The target is a bacterial (2Fe-2S)-binding protein: MSWEAICLVSALPVNELQEFMTSDGALVIVMHNALDEIKVYQGLCPHQRRSLADGYLGNNLLTCAAHMWQFDLQNGKGVNGTDCNLASYPTKIDGDQLMIDASAVEANSLW

The starting binder is a nanobody: DVQLQASGGGSVQAGGSLRLSCVASQNVTSSGLMGWYRQVPGSQRERVALITIKYILYAGSVEGRFTISRDNAKNSIYLQMNNLKPEDSAVYYCRATYRAEYWGQGTQVTVSS

In silico complex, binder last:
């Protein structure tokens, strides 16, 4: 278990993806939704080496810009014919700091 | 609060080269996610290149022609743009995320046929 600060909660726009780097250099996406929940997932698309932050967000679905793979942002699961899930990061909040534990998380990748 | 200043834009003929620089007011290049974006009037800003401590990503349209690099001692990132094409004309912005998102002011790149 190795908690690290990834961003300020106050700096997160609601219902927009933000993109950050872990201390180990991995790309992550952060979603602060309208229900005041914060979800953190791998930032690289599991299908192609592409940032998910370049994708399209609508109806709680994240669509990767490359080949239109879709992920449900409530749980990171692939939907609508997508055969892979996003790896999720454990999170906690310490003051205004959003913390994640990246120590046991490997990004899913088919490439 | 991080401030980013981009420079190095200009006018060049197709096939030419330019080197963009982005200097941060704090040491964010070693710990932050850094990148270059571009925007043509009437279009959304698009990512050109992104650099982490582990890897580099490029847009497909610039791969093989553009190189992002980092100098942590100078709190800077660079974009070497070779074999420039008219479709590369845009305002180029540097971006950093370190605890929050920061954008530089743009620098204009114009490539004439």
């Amino acid at each position: 278990m190795s908690w690290e600060a990834i961003c300020l909660v106050s700096a997160l726009p609601v219902n927009e993806l933000q993109e950050f780097m872990t201390s180990d250099g991995a790309l992550v996406i952060v979603m602060h939704n309208a229900l005041d929940e914060i979800k953190v997932y791998q930032g690289l698309c599991p299908h192609q080496r592409r940032s998910l932050a370049d994708g399209y967000l609508g109806n709680n679905l994240l669509t990767c810009a490359a080949h239109m793979w879709q992920f449900d942002l409530q749980n990171g699961k692939g939907v609508n014919g997508t055969d892979c899930n996003l790896a999720s990061y454990p999170t906690k909040i310490d003051g205004d700091q959003l913390m994640i534990d990246a120590s046991a998380v490997e990004a899913n990748s088919l490439w | 609060d991080v401030q980013l200043q981009a420079s190095g834009g200009g006018s060049v003929q197709a096939g030419g080269s330019l080197r963009l620089s982005c200097v941060a007011s704090q040491n964010v290049t070693s710990s932050g996610l850094m990148g270059w974006y571009r925007q043509v009037p009437g279009s959304q800003r698009e990512r050109v290149a992104l650099i982490t401590i582990k890897y580099i990503l490029y847009a497909g349209s610039v791969e093989g022609r553009f190189t992002i690099s980092r100098d942590n001692a100078k709190n800077s990132i660079y974009l070497q743009m070779n074999n420039l094409k008219p479709e590369d004309s845009a305002v180029y912005y540097c971006r950093a995320t370190y605890r929050a998102e920061y954008w530089g002011q743009g620098t204009q790149v114009t490539v004439s046929s």

The site includes the target's strand residues A5 to L8, Q18 to M21, G25 and L27, with D24, L44, R49 and S51 in loops. It mixes hydrophobic side chains, charges and accessible backbone. All three of the binder's CDR loops take part, while its framework residue R47 forms salt bridges with target E19 and D54 and a hydrogen bond to target S51. Numbering is sequential along each chain and follows no antibody scheme.

All structures and outcomes here are model predictions, so experiments might show something different. Each mutant is compared with the parent sequence, the best design so far, and every swap is in the binder.

## Mutant 1

Problem: Binder I53 touches target M21, D24 and G25, binder L57 rests against target R49, and binder R99 meets target A5, C7 and L8. Do I53Y, L57H and R99Q leave affinity intact?

Solution: No, predicted affinity drops sharply. The mutant cannot be placed reliably on the target, so there are no contacts to tell the three swaps apart.

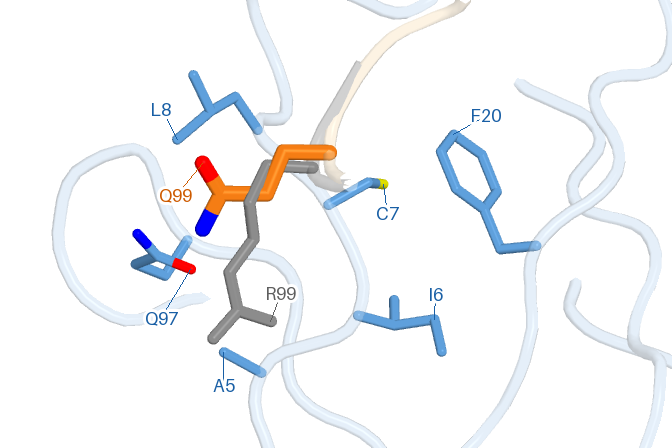
R99Q near target A5, C7 and L8, with the old side chain gray, the new one orange and target residues blue. The close-ups each come from a single predicted structure, whose polar contacts are dashed; only those that persist from model to model count as bonds in the text.

## Mutant 2

Problem: Consider L57H alone, replacing the CDR2 leucine that lies against target R49. Would it improve our hit?

Solution: No, it is a large predicted setback, with no dependable binding geometry. Leucine may suit the hydrocarbon stretch of that arginine better than a rigid, polar ring does. This swap could suffice to explain the previous result.

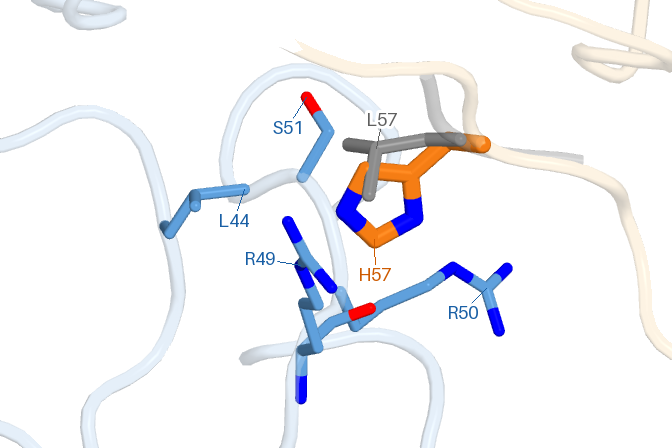
L57H beside target L44, R49 and S51.

## Mutant 3

Problem: In CDR1, G32 grazes target M21 and L33 covers target E19, F20 and L27. Binder Y55 touches target L44 and R49 and hydrogen-bonds to the target's L27 backbone. May I ask whether G32M, L33Y and Y55F reduce the binder's hold?

Solution: Yes, the modelled hold is greatly reduced, and no convincing complex emerges. Crowding in CDR1 or loss of the hydroxyl at 55 might be responsible.

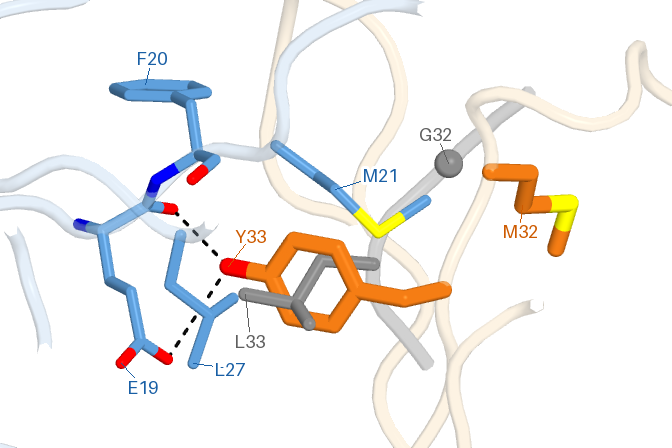
L33Y and G32M near target E19, F20, M21 and L27.

## Mutant 4

Problem: Binder L33 and Y55 both meet target L27, binder I53 meets target M21, and binder R99 bonds to the target's A5 backbone. Does affinity survive L33I, I53M, Y55D and R99Y?

Solution: Yes, predicted affinity is about the same, and the parent sequence stays. Binder I33 adds target M21, D55 forms a salt bridge with target R49, and Y99 lies along target A5 to C7. Losses may offset these gains, including the backbone hydrogen bonds made by binder T52 and T97 and the salt bridge from binder R95 to target E19.

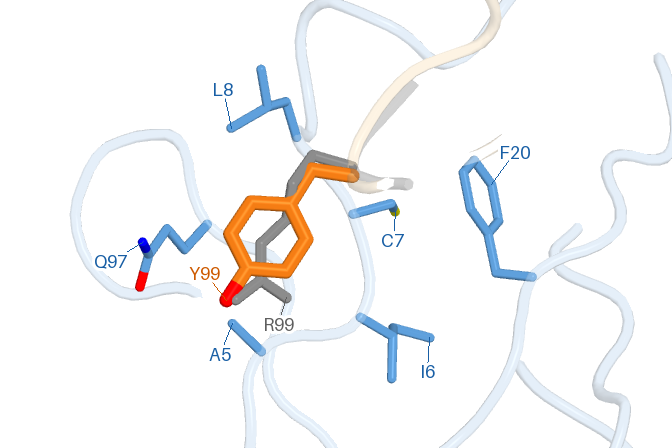
R99Y alongside target A5, I6, C7 and L8.

## Mutant 5

Problem: T97 in CDR3 hydrogen-bonds to the backbone of target E19 and leans on target F20. Would trading the parent sequence for T97N improve our hit?

Solution: Yes, the predicted improvement is large, and T97N is carried forward. Asparagine keeps both contacts, while binder Y37 gains a hydrogen bond to target E19, binder R95 settles against that glutamate, and binder E101 reaches target Q18. Its longer polar side chain may preserve the backbone bond while letting neighbouring residues seat better.

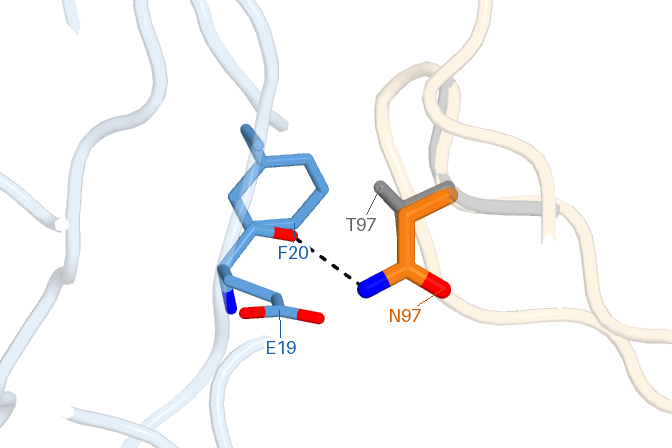
T97N beside target E19 and F20.

## Mutant 6

Problem: Binder G32 and T52 lie by target M21, with T52 also bonding to the target's G25 backbone. Binder K54 touches target D24 and G25, and binder R99 pairs backbones with target L8. Do G32Y, T52W, K54V and R99Y loosen the hold?

Solution: Yes, the computed hold is far weaker, with no trustworthy placement. Two new aromatic side chains near target M21 may be too bulky, though no swap is isolated.

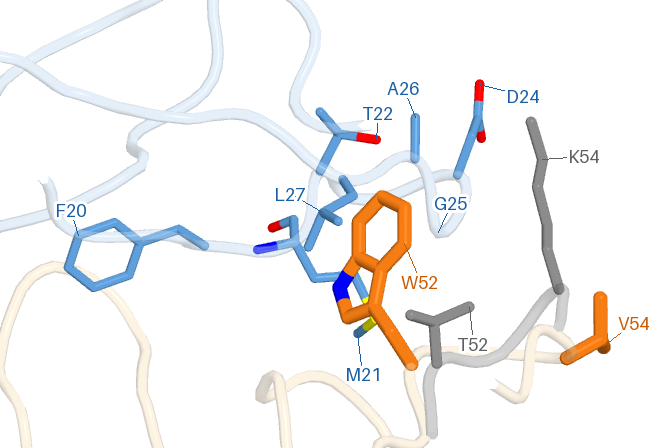
T52W and K54V laid onto the parent sequence's pose, near target M21, D24, G25 and L27.

## Mutant 7

Problem: K54 in CDR2 sits against target D24 and G25. Does K54R leave affinity intact?

Solution: Yes, predicted affinity is essentially unchanged, and lysine stays. Arginine keeps the charge, adds a hydrogen bond to the target's D24 backbone and reaches target A26. The extra contacts bring no evident benefit, perhaps because they compete with water.

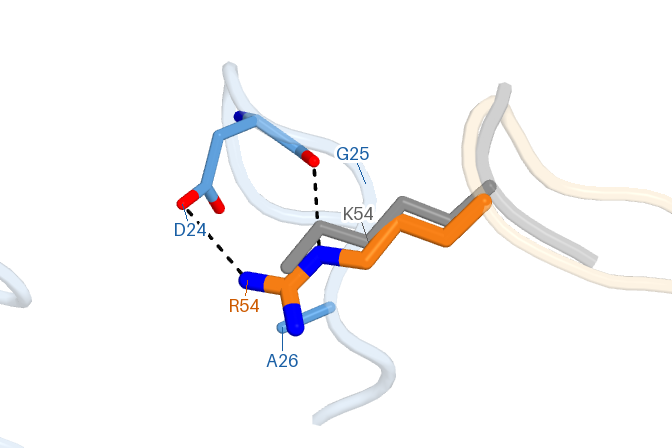
K54R beside target D24, G25 and A26.

## Mutant 8

Problem: Binder S31 skims target M21, binder A100 skims target A11 and F20, and binder R99 shares a backbone hydrogen bond with target L8. Would S31K, R99W and A100P give us a better hit?

Solution: No, they bring a large predicted setback and leave the binding mode uncertain. Proline might distort the neighbouring backbone pairing, but either other swap could contribute.

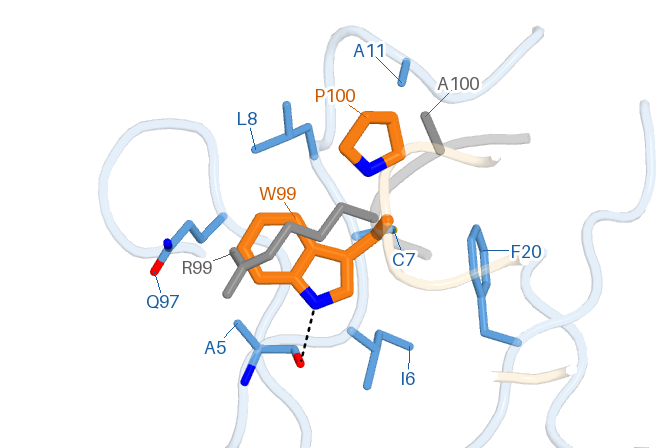
R99W and A100P near target C7, L8, A11 and F20.

## Mutant 9

Problem: L33 in CDR1 nestles against target E19, F20 and L27. If you don't mind my asking, does L33M reduce the hold?

Solution: Yes, the predicted hold is much reduced. Methionine reaches target M21 but leaves L27. Binder Y37 and T52 lose their hydrogen bonds, and binder K54 slips off target D24. A branched side chain probably fits this patch in a way that keeps the surrounding contacts aligned.

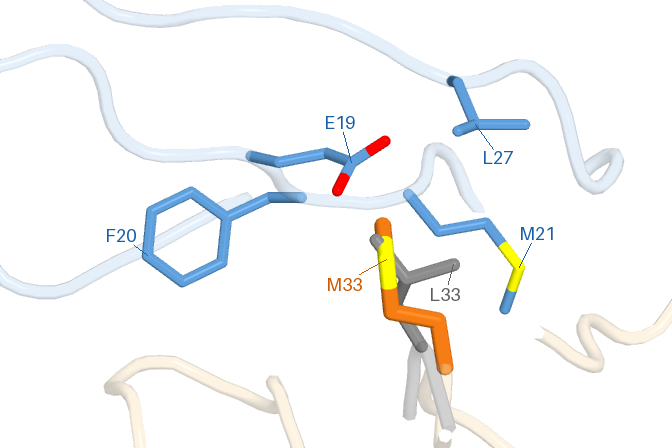
L33M among target E19, F20, M21 and L27.

## Mutant 10

Problem: Binder I53 touches target M21, D24 and G25, binder Y55 meets target L44 and the L27 backbone, and binder R99 has only its backbone bond to target L8. Do I53L, Y55L and R99M preserve affinity?

Solution: Predicted affinity actually increases, and all three enter the parent sequence. M99 keeps the backbone bond and contacts target A5, C7, L8 and Q97. L55 retains only target L44, and binder L53 and K54 no longer reach target D24. The largely hydrophobic packing at 99 is a plausible source of the gain, but the credit belongs to the group.

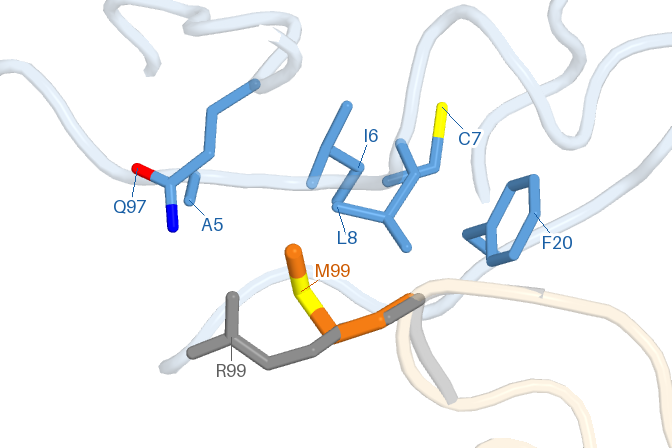
R99M near target A5, C7, L8 and Q97.

## Mutant 11

Problem: Binder L33 covers target E19, F20 and L27, while binder T52 meets target M21 and the G25 backbone. Binder L55 touches target L44, and binder E101 touches target Q18. Would L33I, T52A, L55Y and E101P improve our hit?

Solution: Yes, an improvement is predicted, and all four are kept. I33 adds target M21 and Y55 adds target L27, while A52 and P101 make only glancing contact. Binder R95 leaves target E19 to hydrogen-bond with Q18. Fuller coverage of the hydrophobic patch may outweigh the lost hydrogen bonds to target G25 and R49.

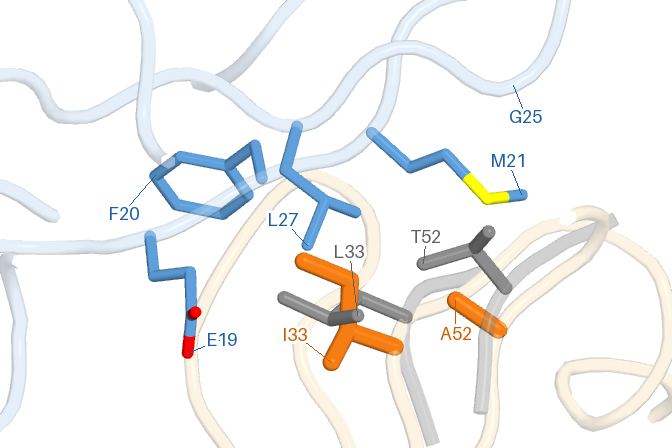
L33I and T52A near target F20, M21, G25 and L27.

## Mutant 12

Problem: Binder S30 and S31 brush target M21, binder Y55 rests on target L27 and L44, and binder R95 bonds to target Q18. Do S30Y, S31G, Y55D and R95Y weaken the hold?

Solution: Yes, the modelled hold is reduced. D55 gains a salt bridge to target R49 but gives up L44, Y95 finds no lasting partner, and the CDR1 swaps remain peripheral. The new charge pair apparently cannot repay the losses.

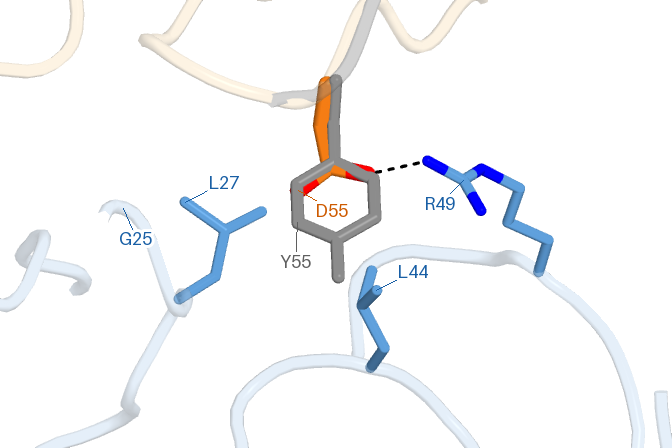
Y55D near target L27, L44 and R49.

## Mutant 13

Problem: A52 in CDR2 only just reaches target M21 and L27. Does A52L leave affinity intact?

Solution: No, predicted affinity falls steeply. Leucine contacts both residues more fully, but binder Y55 shifts from target L27 to R49. The larger side chain seems to displace its neighbour, so filling an apparent gap can carry a cost.

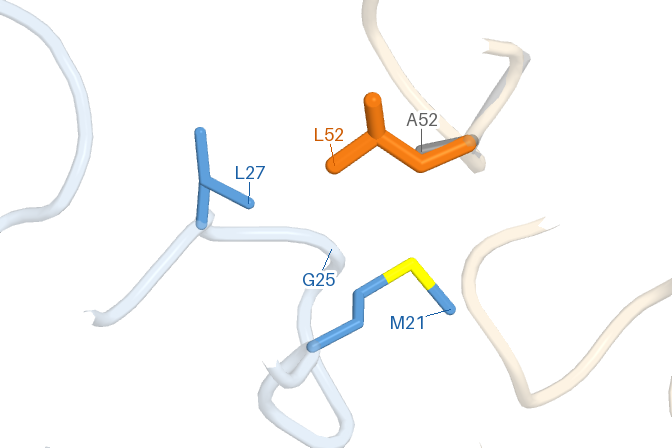
A52L beside target M21, G25 and L27.

## Mutant 14

Problem: Binder S31 and L50 lightly touch target M21 and E19, respectively. Binder L57 lies against target R49, and binder N97 engages target E19 and F20. Would S31P, L50F, L57R and N97S improve on the parent sequence?

Solution: No, the predicted change is lateral, and none is kept. F50 gains target L27 and S51, R57 scarcely reaches target R49, and S97 keeps only the bond to the target's E19 backbone. Packing gained in one place may balance packing lost elsewhere.

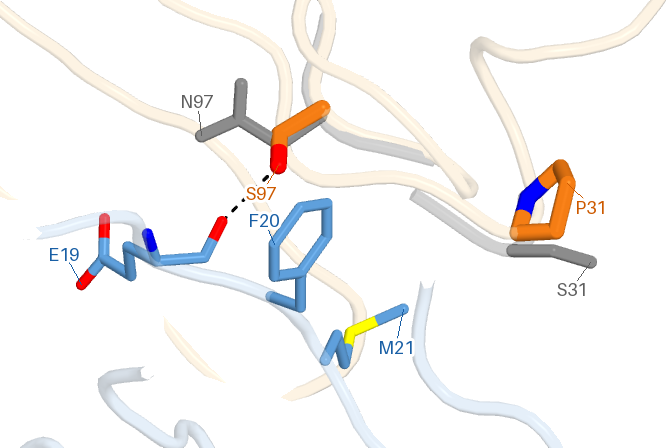
N97S and S31P near target E19, F20 and M21.

## Mutant 15

Problem: Binder A52 grazes target M21 and L27, binder Y55 covers target L27 and L44, and binder M99 lies along target A5, C7 and L8. Might A52L, Y55M and M99V reduce the hold?

Solution: Yes, the predicted hold is far weaker, and the binder finds no reliable position. A52L is unfavorable alone, making it a likely contributor that the other swaps fail to rescue.

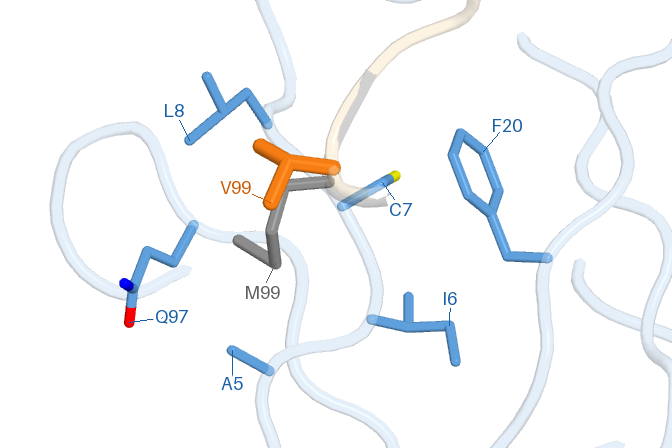
M99V laid onto the parent sequence's pose, near target A5, C7 and L8.

## Mutant 16

Problem: The ring of binder Y55 rests against target L27 and L44. Does Y55R leave affinity intact?

Solution: No, computed affinity drops. Arginine still touches both leucines, but it brings a positive charge close to target R49, so repulsion is the likely cost.

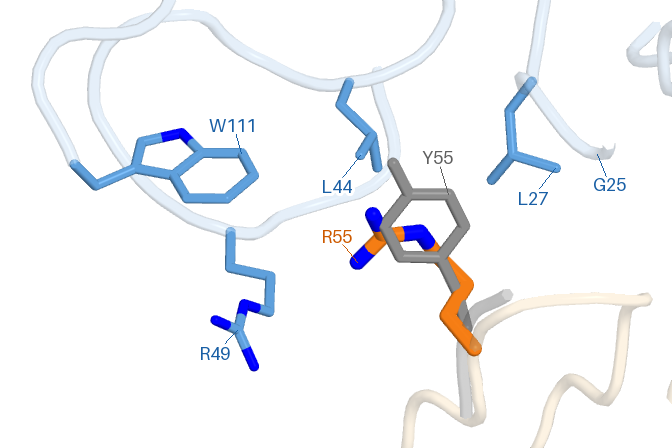
Y55R near target L27, L44 and R49.

## Mutant 17

Problem: Binder I33 spans target E19 to M21 and L27, with binder A52 at that patch's edge. Binder N97 bonds to the target's E19 backbone, and binder M99 meets target A5, C7 and L8. Would I33L, A52S, N97T and M99L improve our hit?

Solution: No, the predicted setback is large. L33 loses target M21 and T97 lacks the backbone bond, although S52 touches target M21 and L99 still pairs with target L8. Undoing the favorable T97N swap probably explains part of the decline.

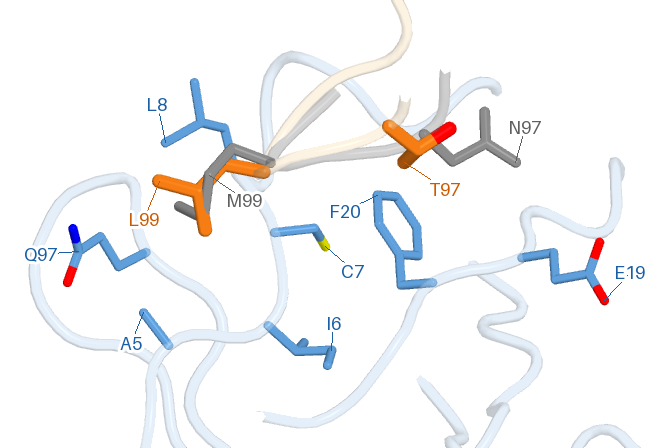
M99L and N97T near target A5, C7, L8, E19 and F20.

## Mutant 18

Problem: Binder A52 sits near target M21, binder Y55 on target L27 and L44, and binder M99 against target A5, C7 and L8. May I ask whether A52W, Y55I and M99W loosen the hold?

Solution: Yes, the modelled hold weakens greatly, and no credible arrangement appears. If leucine crowds position 52, tryptophan plausibly does too, though the other swaps may share the blame.

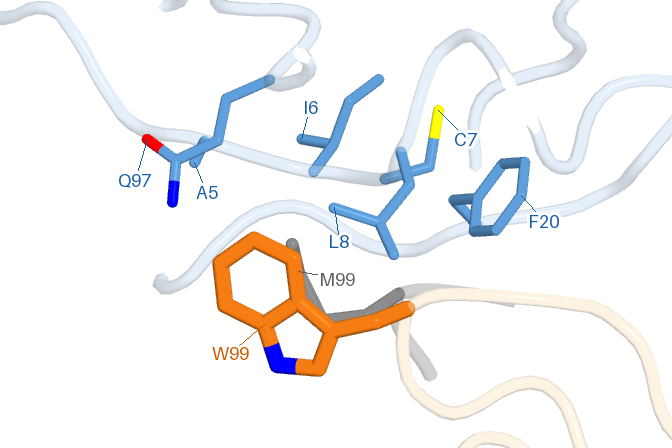
M99W near target A5, C7, L8 and Q97.

## Mutant 19

Problem: Binder Y55 contacts target L27 and L44. Does Y55H preserve affinity?

Solution: Yes, predicted affinity is about level, and tyrosine stays. Histidine keeps target L27 and exchanges the L44 contact for a hydrogen bond to target R49, apparently an even trade.

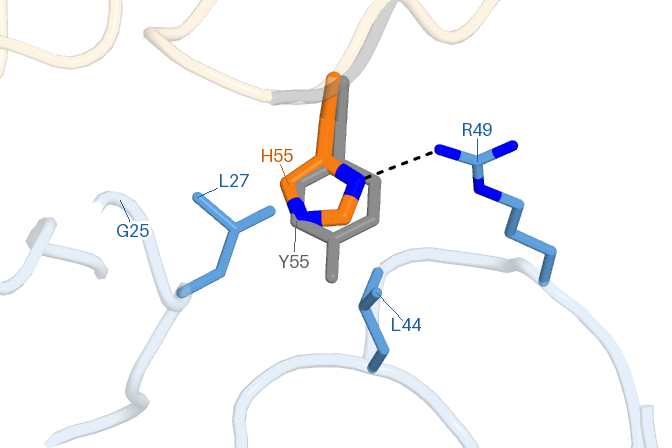
Y55H near target L27, L44 and R49.

## What the target wants

The best design overall carries L33I, T52A, I53L, T97N, R99M and E101P. It is predicted to bind far better than the start, with a confidently modelled interface.

Its sequence is: DVQLQASGGGSVQAGGSLRLSCVASQNVTSSGIMGWYRQVPGSQRERVALIALKYILYAGSVEGRFTISRDNAKNSIYLQMNNLKPEDSAVYYCRANYMAPYWGQGTQVTVSS

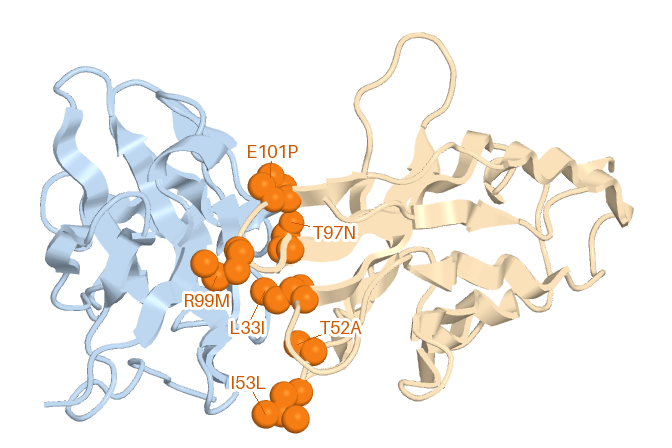
The whole final complex, with the target pale blue, the binder pale orange and side chains that differ from the start as orange spheres.

In CDR3, the predictions favor asparagine at 97, bonding to the target's E19 backbone and lying against F20. This is the only gain traced to a single swap. They also favor designs with methionine at 99, lining target A5, C7 and L8 while keeping the backbone pairing. Binder R95 and R47 supply polar contacts, though neither is tested alone.

Around target M21 and L27, the predictions favor a branched hydrophobic residue at binder position 33, with isoleucine in the best design, alongside a small residue at 52 and leucine at 53. Position 55 does about equally well with tyrosine or histidine, and leucine at 57 suits target R49.

The predictions argue against methionine at 33, bulk at 52, positive charge at 55 and histidine at 57. They favor side chains that fit without disturbing their neighbours, since an added contact alone does not ensure better predicted binding.